A loop proline, flanked by isoleucine and glycine, was the most distinctive residue of the site on the target, a bacterial SnoaL-like domain-containing protein. The site also took in a hydrophobic helical surface and a charged C-terminal tail. Every effect reported here came from comparing computed structures, and neither structures nor outcomes were measured.

The target sequence was: MSSEQFAYKPGTEAFFNIVMEGLKGEVDTDNYWEAVDENAVFEFMYNIPGFANKIEGRQAYMDWFAGYSAVLDSADGLRVYKDADKHAVILEYAVHGVVPSTGKKYDNNFCSIAILKNRKIVHWYDYMDTMAVMLSNTPEDKK

The starting minibinder, 91 residues long, was: MSKEERRKKVREAAEEALEAMKKAKVDFSEEDAEELINSVLNFIDKVSDEGDDQSDYLYEFVLAALYMMRTYAEKGDKKAAREWLELLKAL

In silico complex, binder last:
């Protein structure tokens, strides 16, 4: 299923809106996927064995994101910092949701670094709470 | 939950993870198995003796890590399963 032309659930659209607000003035579109270079690389800056930590290419990331999009219920807390010399935008924000496979609440704080070239995202680094990722994706809370 | 109950659940999770590793033919020695079980039980003893909010969180972490070891072994991801084993041996 192509994600470019279809509405995501409201929480996922809220995430896109936060990112595009943070990239205002740095890209030539208000559509998230149009702002991403075809060959862009996405990295998740954690070391959780078994979890994917690098995705190469816009289409591969869109395919991965389709599953992730089901998690998101909201996003907020945007703070933006820009480094004009390095063509980098740093976005701090929080996301909130529920992991469908476990039913567990997922809350996380991100620091995402978007590297821009020709006014498109060519590299994206996600720094986040890796314990939140690991624990929310574990099906049983034995407490 | 008592320290004894936590030790029991952690030991059971470790044994299930090791059995999954064995069934998946993930490489490990009997010494690895002994080190894993001793490591997780010693860790539970330490954090339980210190008490409070941190002990609950660290107990949940150990169970989640043992779950990851088991599930990646069951999926055939030998590298991930082995990496979890090494992390858990070093608690």
């Amino acid at each position: 299923m192509s994600s470019e032309q279809f509405a995501y659930k409201p929480g996922t659209e809220a995430f896109f809106n936060i990112v595009m607000e943070g990239l205002k003035g740095e890209v030539d579109t208000d559509n998230y996927w149009e702002a991403v270079d075809e060959n862009a690389v996405f990295e998740f800056m954690y070391n959780i064995p078994g979890f994917a930590n690098k995705i190469e290419g816009r289409q591969a990331y869109m395919d991965w994101f389709a599953g992730y999009s089901a998690v998101l219920d909201s996003a907020d807390g945007l703070r933006v910092y820009k480094d004009a010399d390095k063509h980098a935008v740093i976005l701090e924000y929080a996301v909130h949701g529920v992991v469908p496979s476990t039913g567990k609440k997922y809350d996380n704080n991100f620091c995402s670094i978007a590297i821009l070239k020709n006014r498109k995202i060519v590299h994206w680094y996600d720094y986040m709470d890796t314990m939140a990722v690991m624990l929310s994706n574990t099906p049983e809370d034995k407490k | 939950m008592s320290k004894e109950e936590r030790r029991k659940k952690v030991r059971e999770a470790a044994e299930e993870a090791l059995e999954a590793m064995k069934k998946a033919k993930v490489d490990f020695s009997e010494e690895d198995a002994e080190e894993l079980i001793n490591s997780v039980l010693n860790f539970i003893d330490k954090v339980s003796d210190e008490g409070d909010d941190q002990s609950d969180y660290l107990y949940e972490f150990v169970l989640a890590a043992l779950y990851m070891m088991r599930t990646y072994a069951e999926k055939g991801d030998k590298k991930a399963a082995r990496e979890w084993l090494e992390l858990l041996k070093a608690l």

The binder's third helix lay against target residues including Met131, Met134 and Thr138, while its fourth met the proline, Pro49. Each round mutated the working design, meaning the best binder so far, and the contact partners named for binder residues all belong to the target.

Round 1 made F61I, replacing a third-helix phenylalanine that rested on Met131 and Met134. In short, binding was likely unchanged, and the mutation was not kept. Ile61 traded Met134 for Leu135, and the binder's Tyr57 lost Met131, suggesting that one hydrophobic arrangement served about as well as another.

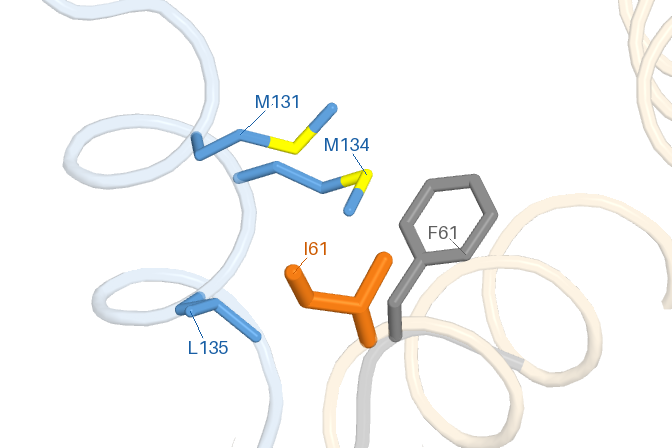
F61I beside target Met131, Met134 and Leu135, with the old side chain gray, the new one orange and target residues blue. Throughout, dashed lines are the polar contacts of just the one model drawn; the description keeps to bonds found in a majority of the models.

Round 2 tested E83F, where a fourth-helix glutamate leaned against Pro49. The result was likely a far poorer binder than the working design. No reliable pose emerged, perhaps because a rigid ring could not fit where the flexible glutamate had.

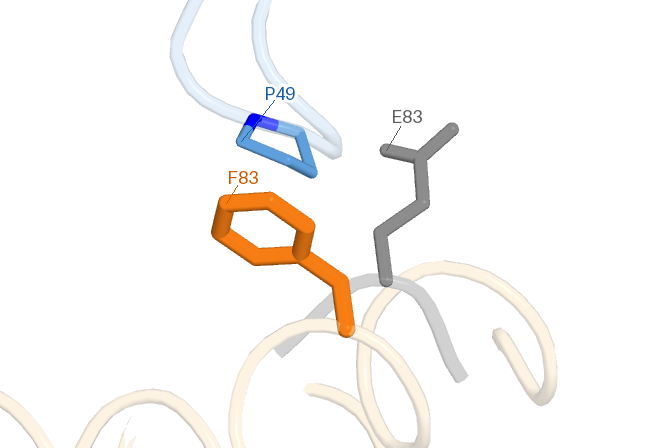
E83F beside target Pro49.

Round 3 introduced W84N. The binder's Trp84, also on the fourth helix, touched Ile48, Pro49 and Met134 and hydrogen-bonded to the Pro49 backbone. Following this mutation, the target was predicted to be bound far less well. The variant could not be placed with confidence, and asparagine probably offered too little nonpolar surface.

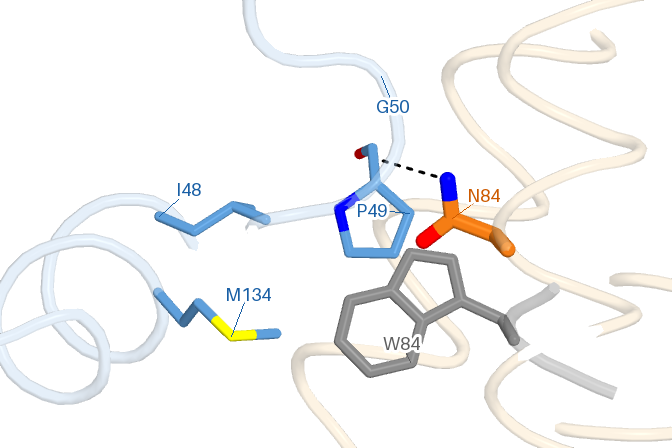
W84N with target Ile48, Pro49, Gly50 and Met134.

Round 4 replaced the same tryptophan with another aromatic residue, W84F. This was likely to be highly detrimental to binding. The pose was again uncertain, and since phenylalanine cannot donate the indole's hydrogen bond, a ring alone seemed insufficient.

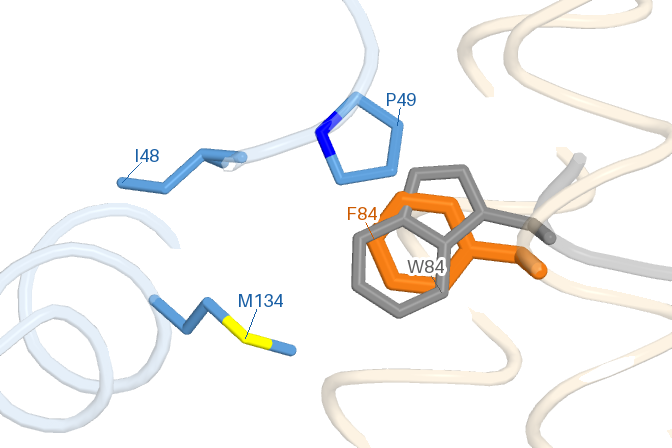
W84F with target Ile48, Pro49 and Met134.

Round 5 made E60I at a third-helix glutamate that only grazed Leu135. Predicted binding worsened. No dependable pose was found, and so faint an original contact did not explain the loss.

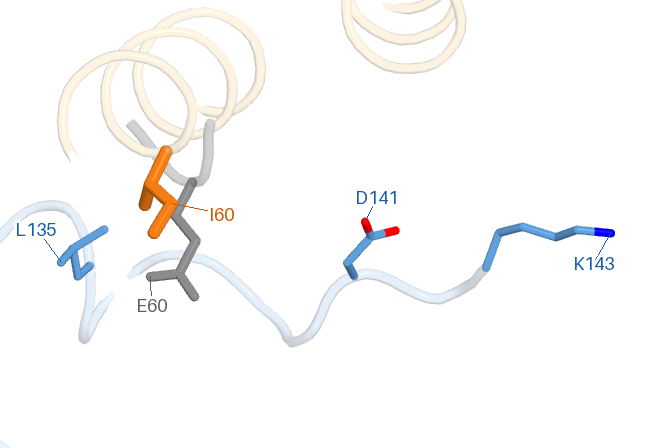
E60I with target Leu135, Asp141 and Lys143.

Round 6 combined D56Y, F61M, M68F and W84Y. In the binder, Asp56 had no steady partner, Phe61 and Trp84 had the contacts described above, and Met68 lay against Phe51 and Met134. The net result was likely no change, and the set was dropped. Tyr56 stayed free, Met61 held only Met131, and Phe68 added Asn137. Tyr84 kept the packing and hydrogen bond at Pro49 but lost Ile48 and Met134, so gains and losses may have cancelled.

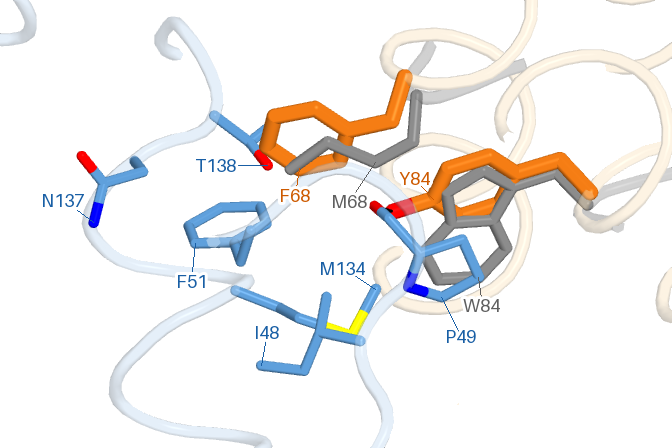
W84Y and M68F with target Pro49, Phe51, Met134 and Asn137.

Round 7 tried W84V at the tryptophan spanning the target's proline loop and Met134. This likely gave a much poorer binder. It had no trustworthy pose, plausibly because valine has neither the reach nor the side-chain donor of tryptophan.

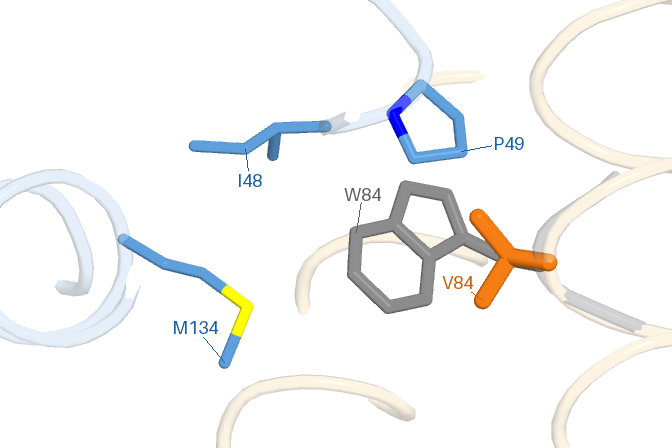
W84V, laid onto the earlier design's pose, with target Ile48, Pro49 and Met134.

Round 8 joined M1Y, A64R, Y72R and A80D. The binder's Met1 made no lasting contact, whereas Ala64 touched Thr138, Tyr72 touched Gly50 and Ala80 touched Pro49. After these mutations, the target was expected to be bound far more weakly. The complex was unresolved. Larger, charged residues may have crowded the alanine sites, although no single mutation could be blamed.

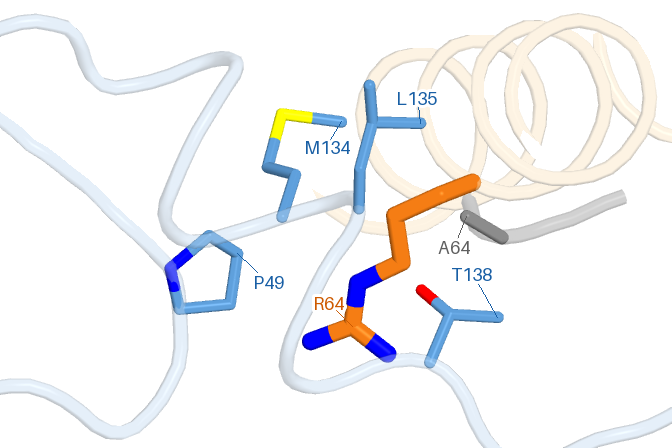
A64R with target Met134, Leu135 and Thr138.

Round 9 applied Y67L to a third-helix tyrosine lying across Thr138 and Pro139. The mutation was likely detrimental to binding. Leu67 kept both partners and added Asp141, and the binder's Met68 gained Thr138, so the contacts did not account for the decline. A flat ring may simply suit this surface better.

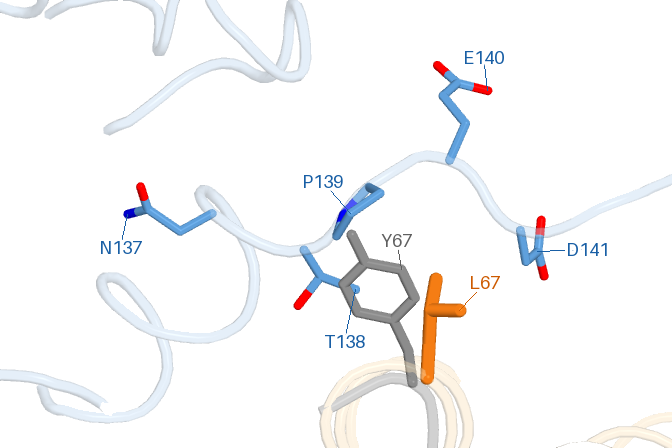
Y67L with target Thr138, Pro139 and Asp141.

Round 10 brought together S39A, Y67E, Y72K and W84Y. The binder's Ser39 had no stable partner, Tyr67 met the target's tail, and Tyr72 and Trp84 met its proline loop. Modelled binding worsened. No convincing pose remained; losing the ring at position 67 was a possible cause, but was not isolated.

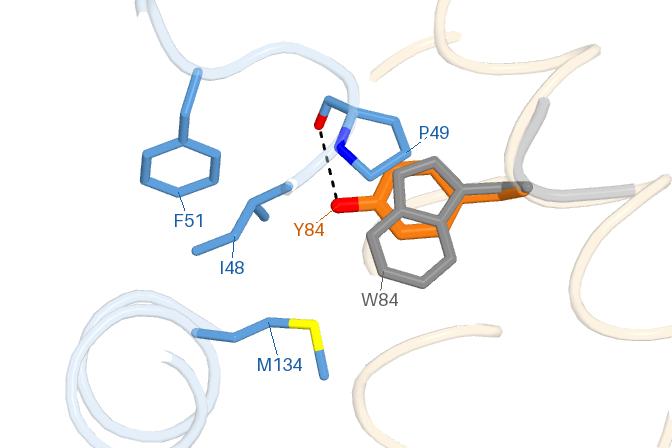
W84Y with target Ile48, Pro49, Phe51 and Met134.

Round 11 made A64E at the alanine facing Thr138. Put briefly, binding was likely worse. The binder's placement became uncertain, consistent with a snug site unsuited to a longer, charged side chain.

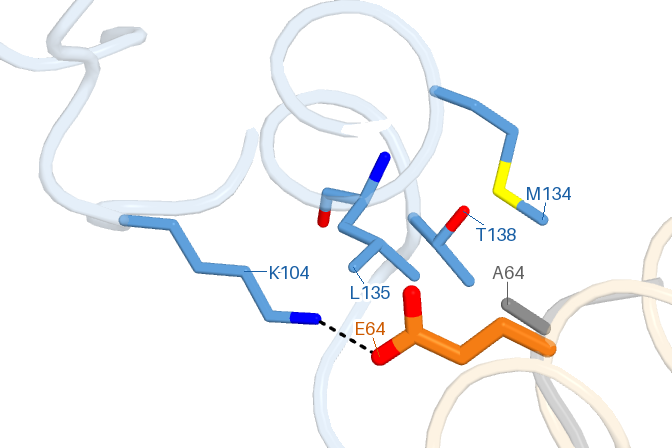
A64E with target Met134, Leu135 and Thr138.

Round 12 tested M68F alone, at the third-helix methionine touching Phe51 and Met134. This likely made a better binder, and it became the working design. Phe68 retained both partners and reached Asn137, probably filling the space between the target's loop and helix more fully. By inference, its companions in round 6 had offset this benefit.

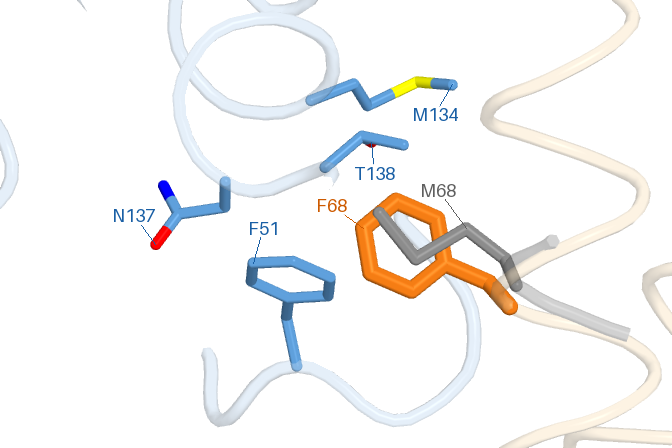
M68F with target Phe51, Met134 and Asn137.

Round 13 introduced L63R at a third-helix leucine with no persistent target contact. Following it, the target was predicted to be bound better, and the mutation was carried forward. Arg63 lay against Asp141, formed a salt bridge with it and hydrogen-bonded to the Pro139 backbone, while the binder's Tyr72 gained Phe51. The new hold on the tail apparently outweighed the nearby positive charge of target Lys104.

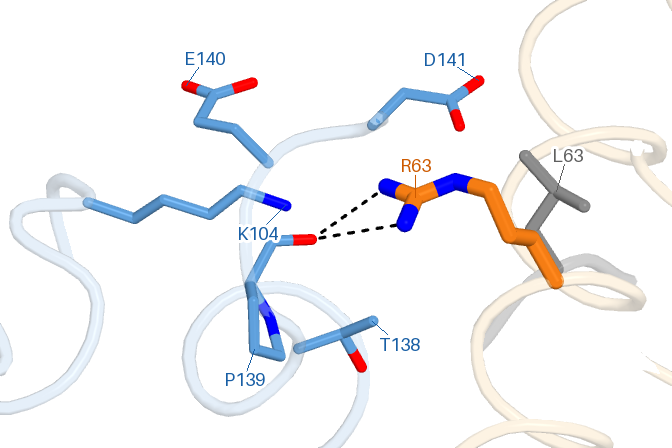
L63R with target Lys104, Pro139 and Asp141.

Round 14 made W84M, with the tryptophan still engaging Ile48, Pro49 and Met134. Relative to the working design, this was likely very damaging to binding. Met84 found no steady partner, and elsewhere in the binder Phe61 lost Met134 and Phe68 lost Phe51. Tyr72 gained Pro49 but lost a hydrogen bond it had acquired to the Gly50 backbone. The tryptophan thus appeared to seat the surrounding interface too.

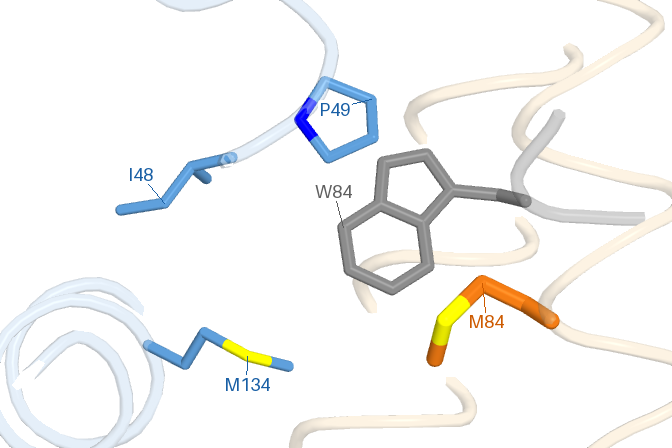
W84M with target Ile48, Pro49 and Met134.

Round 15 combined K9R, Y72F, D77A and L87Q. The binder's first-helix Lys9 paired with Asp141 and bonded to the Lys142 backbone, Tyr72 engaged Gly50 and Phe51, Asp77 brushed Gly50, and Leu87 rested on Pro49. Predicted binding held level, and the working design stood. Arg9 preserved the polar links, Phe72 kept its packing without the hydrogen bond, Ala77 lost contact and Gln87 only skimmed Pro49. The lost interactions seemed minor, unless compensated within the set.

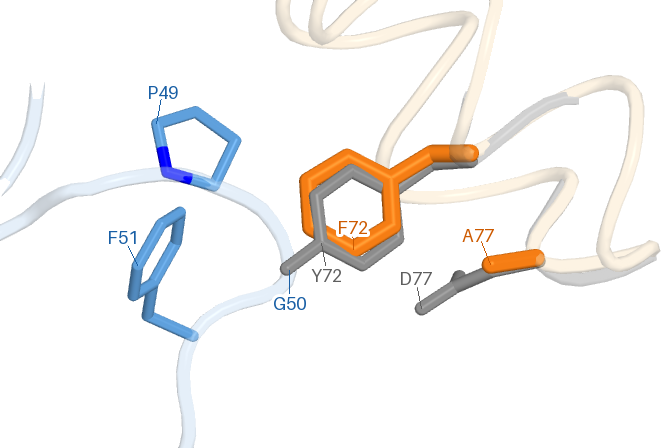
Y72F and D77A with target Pro49, Gly50 and Phe51.

Round 16 grouped K9R, E50L, F61R and Y72K. The binder's Lys9 and Tyr72 had the partners just described, second-helix Glu50 had none, and Phe61 touched Met131 and Met134. The upshot was likely better binding, and all four mutations were retained. Arg9 kept the salt bridge and bonded to the backbones of Lys142 and Lys143, Lys72 preserved the tyrosine's contacts, Leu50 stayed free and Arg61 touched only Met131. The binder's Tyr59 gained Asp141, while its Tyr57 lost Met131. Fuller engagement of the tail may have helped, but no mutation could be credited alone.

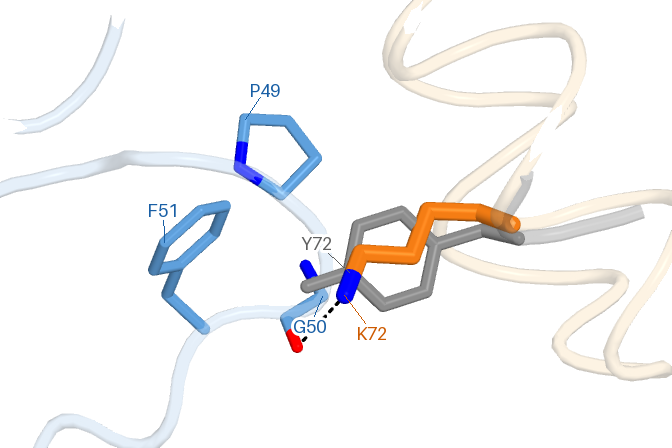
Y72K with target Pro49, Gly50 and Phe51.

Round 17 tested R63H, A64L, Y67Q and D77N. The binder's Arg63, Ala64 and Tyr67 together held Thr138, Pro139 and Asp141, and Asp77 lightly touched Gly50. With these mutations, the target was expected to be bound far worse. No credible pose resulted, possibly because neighbouring contacts with the tail were disturbed together.

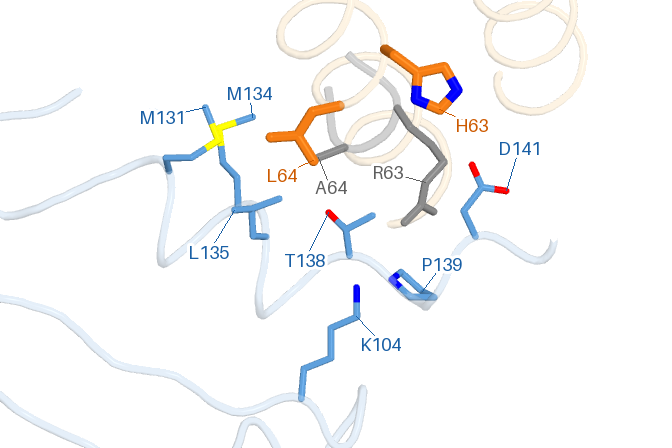
A64L and R63H with target Thr138, Pro139 and Asp141.

Round 18 made R9I, E12L, R61L and Y67F. The binder's Arg9 and Glu12 formed salt bridges with Asp141 and Lys142 respectively, Arg61 met Met131, and Tyr67 covered Thr138 and Pro139. The set was likely detrimental to binding and was discarded. Phe67 kept its partners and Leu61 added Leu135, but Ile9 merely touched Asp141, Leu12 disengaged, and the binder's Tyr59 lost Asp141. Nonpolar contact probably could not replace the charge pairs.

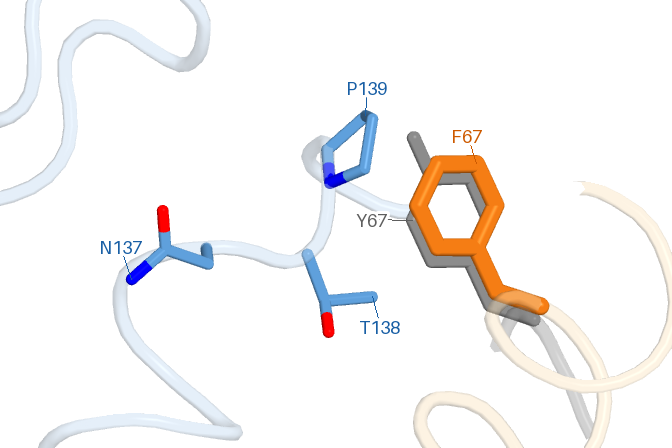
Y67F with target Asn137, Thr138 and Pro139.

The best design overall came from round 16. It carried K9R, E50L, F61R, L63R, M68F and Y72K, had a confidently modelled interface, and was predicted to bind far better than the starting design.

Its sequence was: MSKEERRKRVREAAEEALEAMKKAKVDFSEEDAEELINSVLNFIDKVSDLGDDQSDYLYERVRAALYFMRTKAEKGDKKAAREWLELLKAL

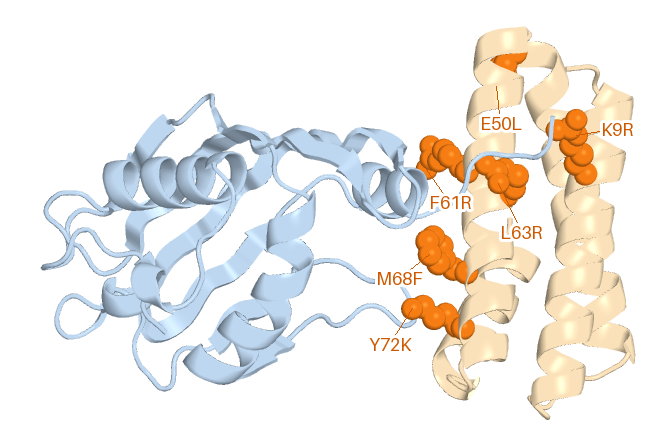
The final complex, with the target pale blue, the binder pale orange and side chains that differ from the start as orange spheres.

Above all, the predictions favored tryptophan at binder position 84, covering target Ile48, Pro49 and Met134 while bonding to the proline's backbone. Asparagine, phenylalanine, valine and methionine were strongly disfavored there, and tyrosine was tolerated only in one combination. On the binder's third helix, they favored phenylalanine at 68 against Phe51 and Met134, a small residue at 64 against Thr138, and tyrosine over leucine at 67. Toward the target's charged tail they favored complementary charges, with arginine at 63 and, less directly tested, a basic residue at 9 for Asp141 and glutamate at 12 for Lys142. Binder positions 61 and 72 accepted varied side chains able to maintain packing. The predictions argued against glutamate at 64, isoleucine at 60, phenylalanine at 83, and combinations that stripped away the salt bridges to the tail.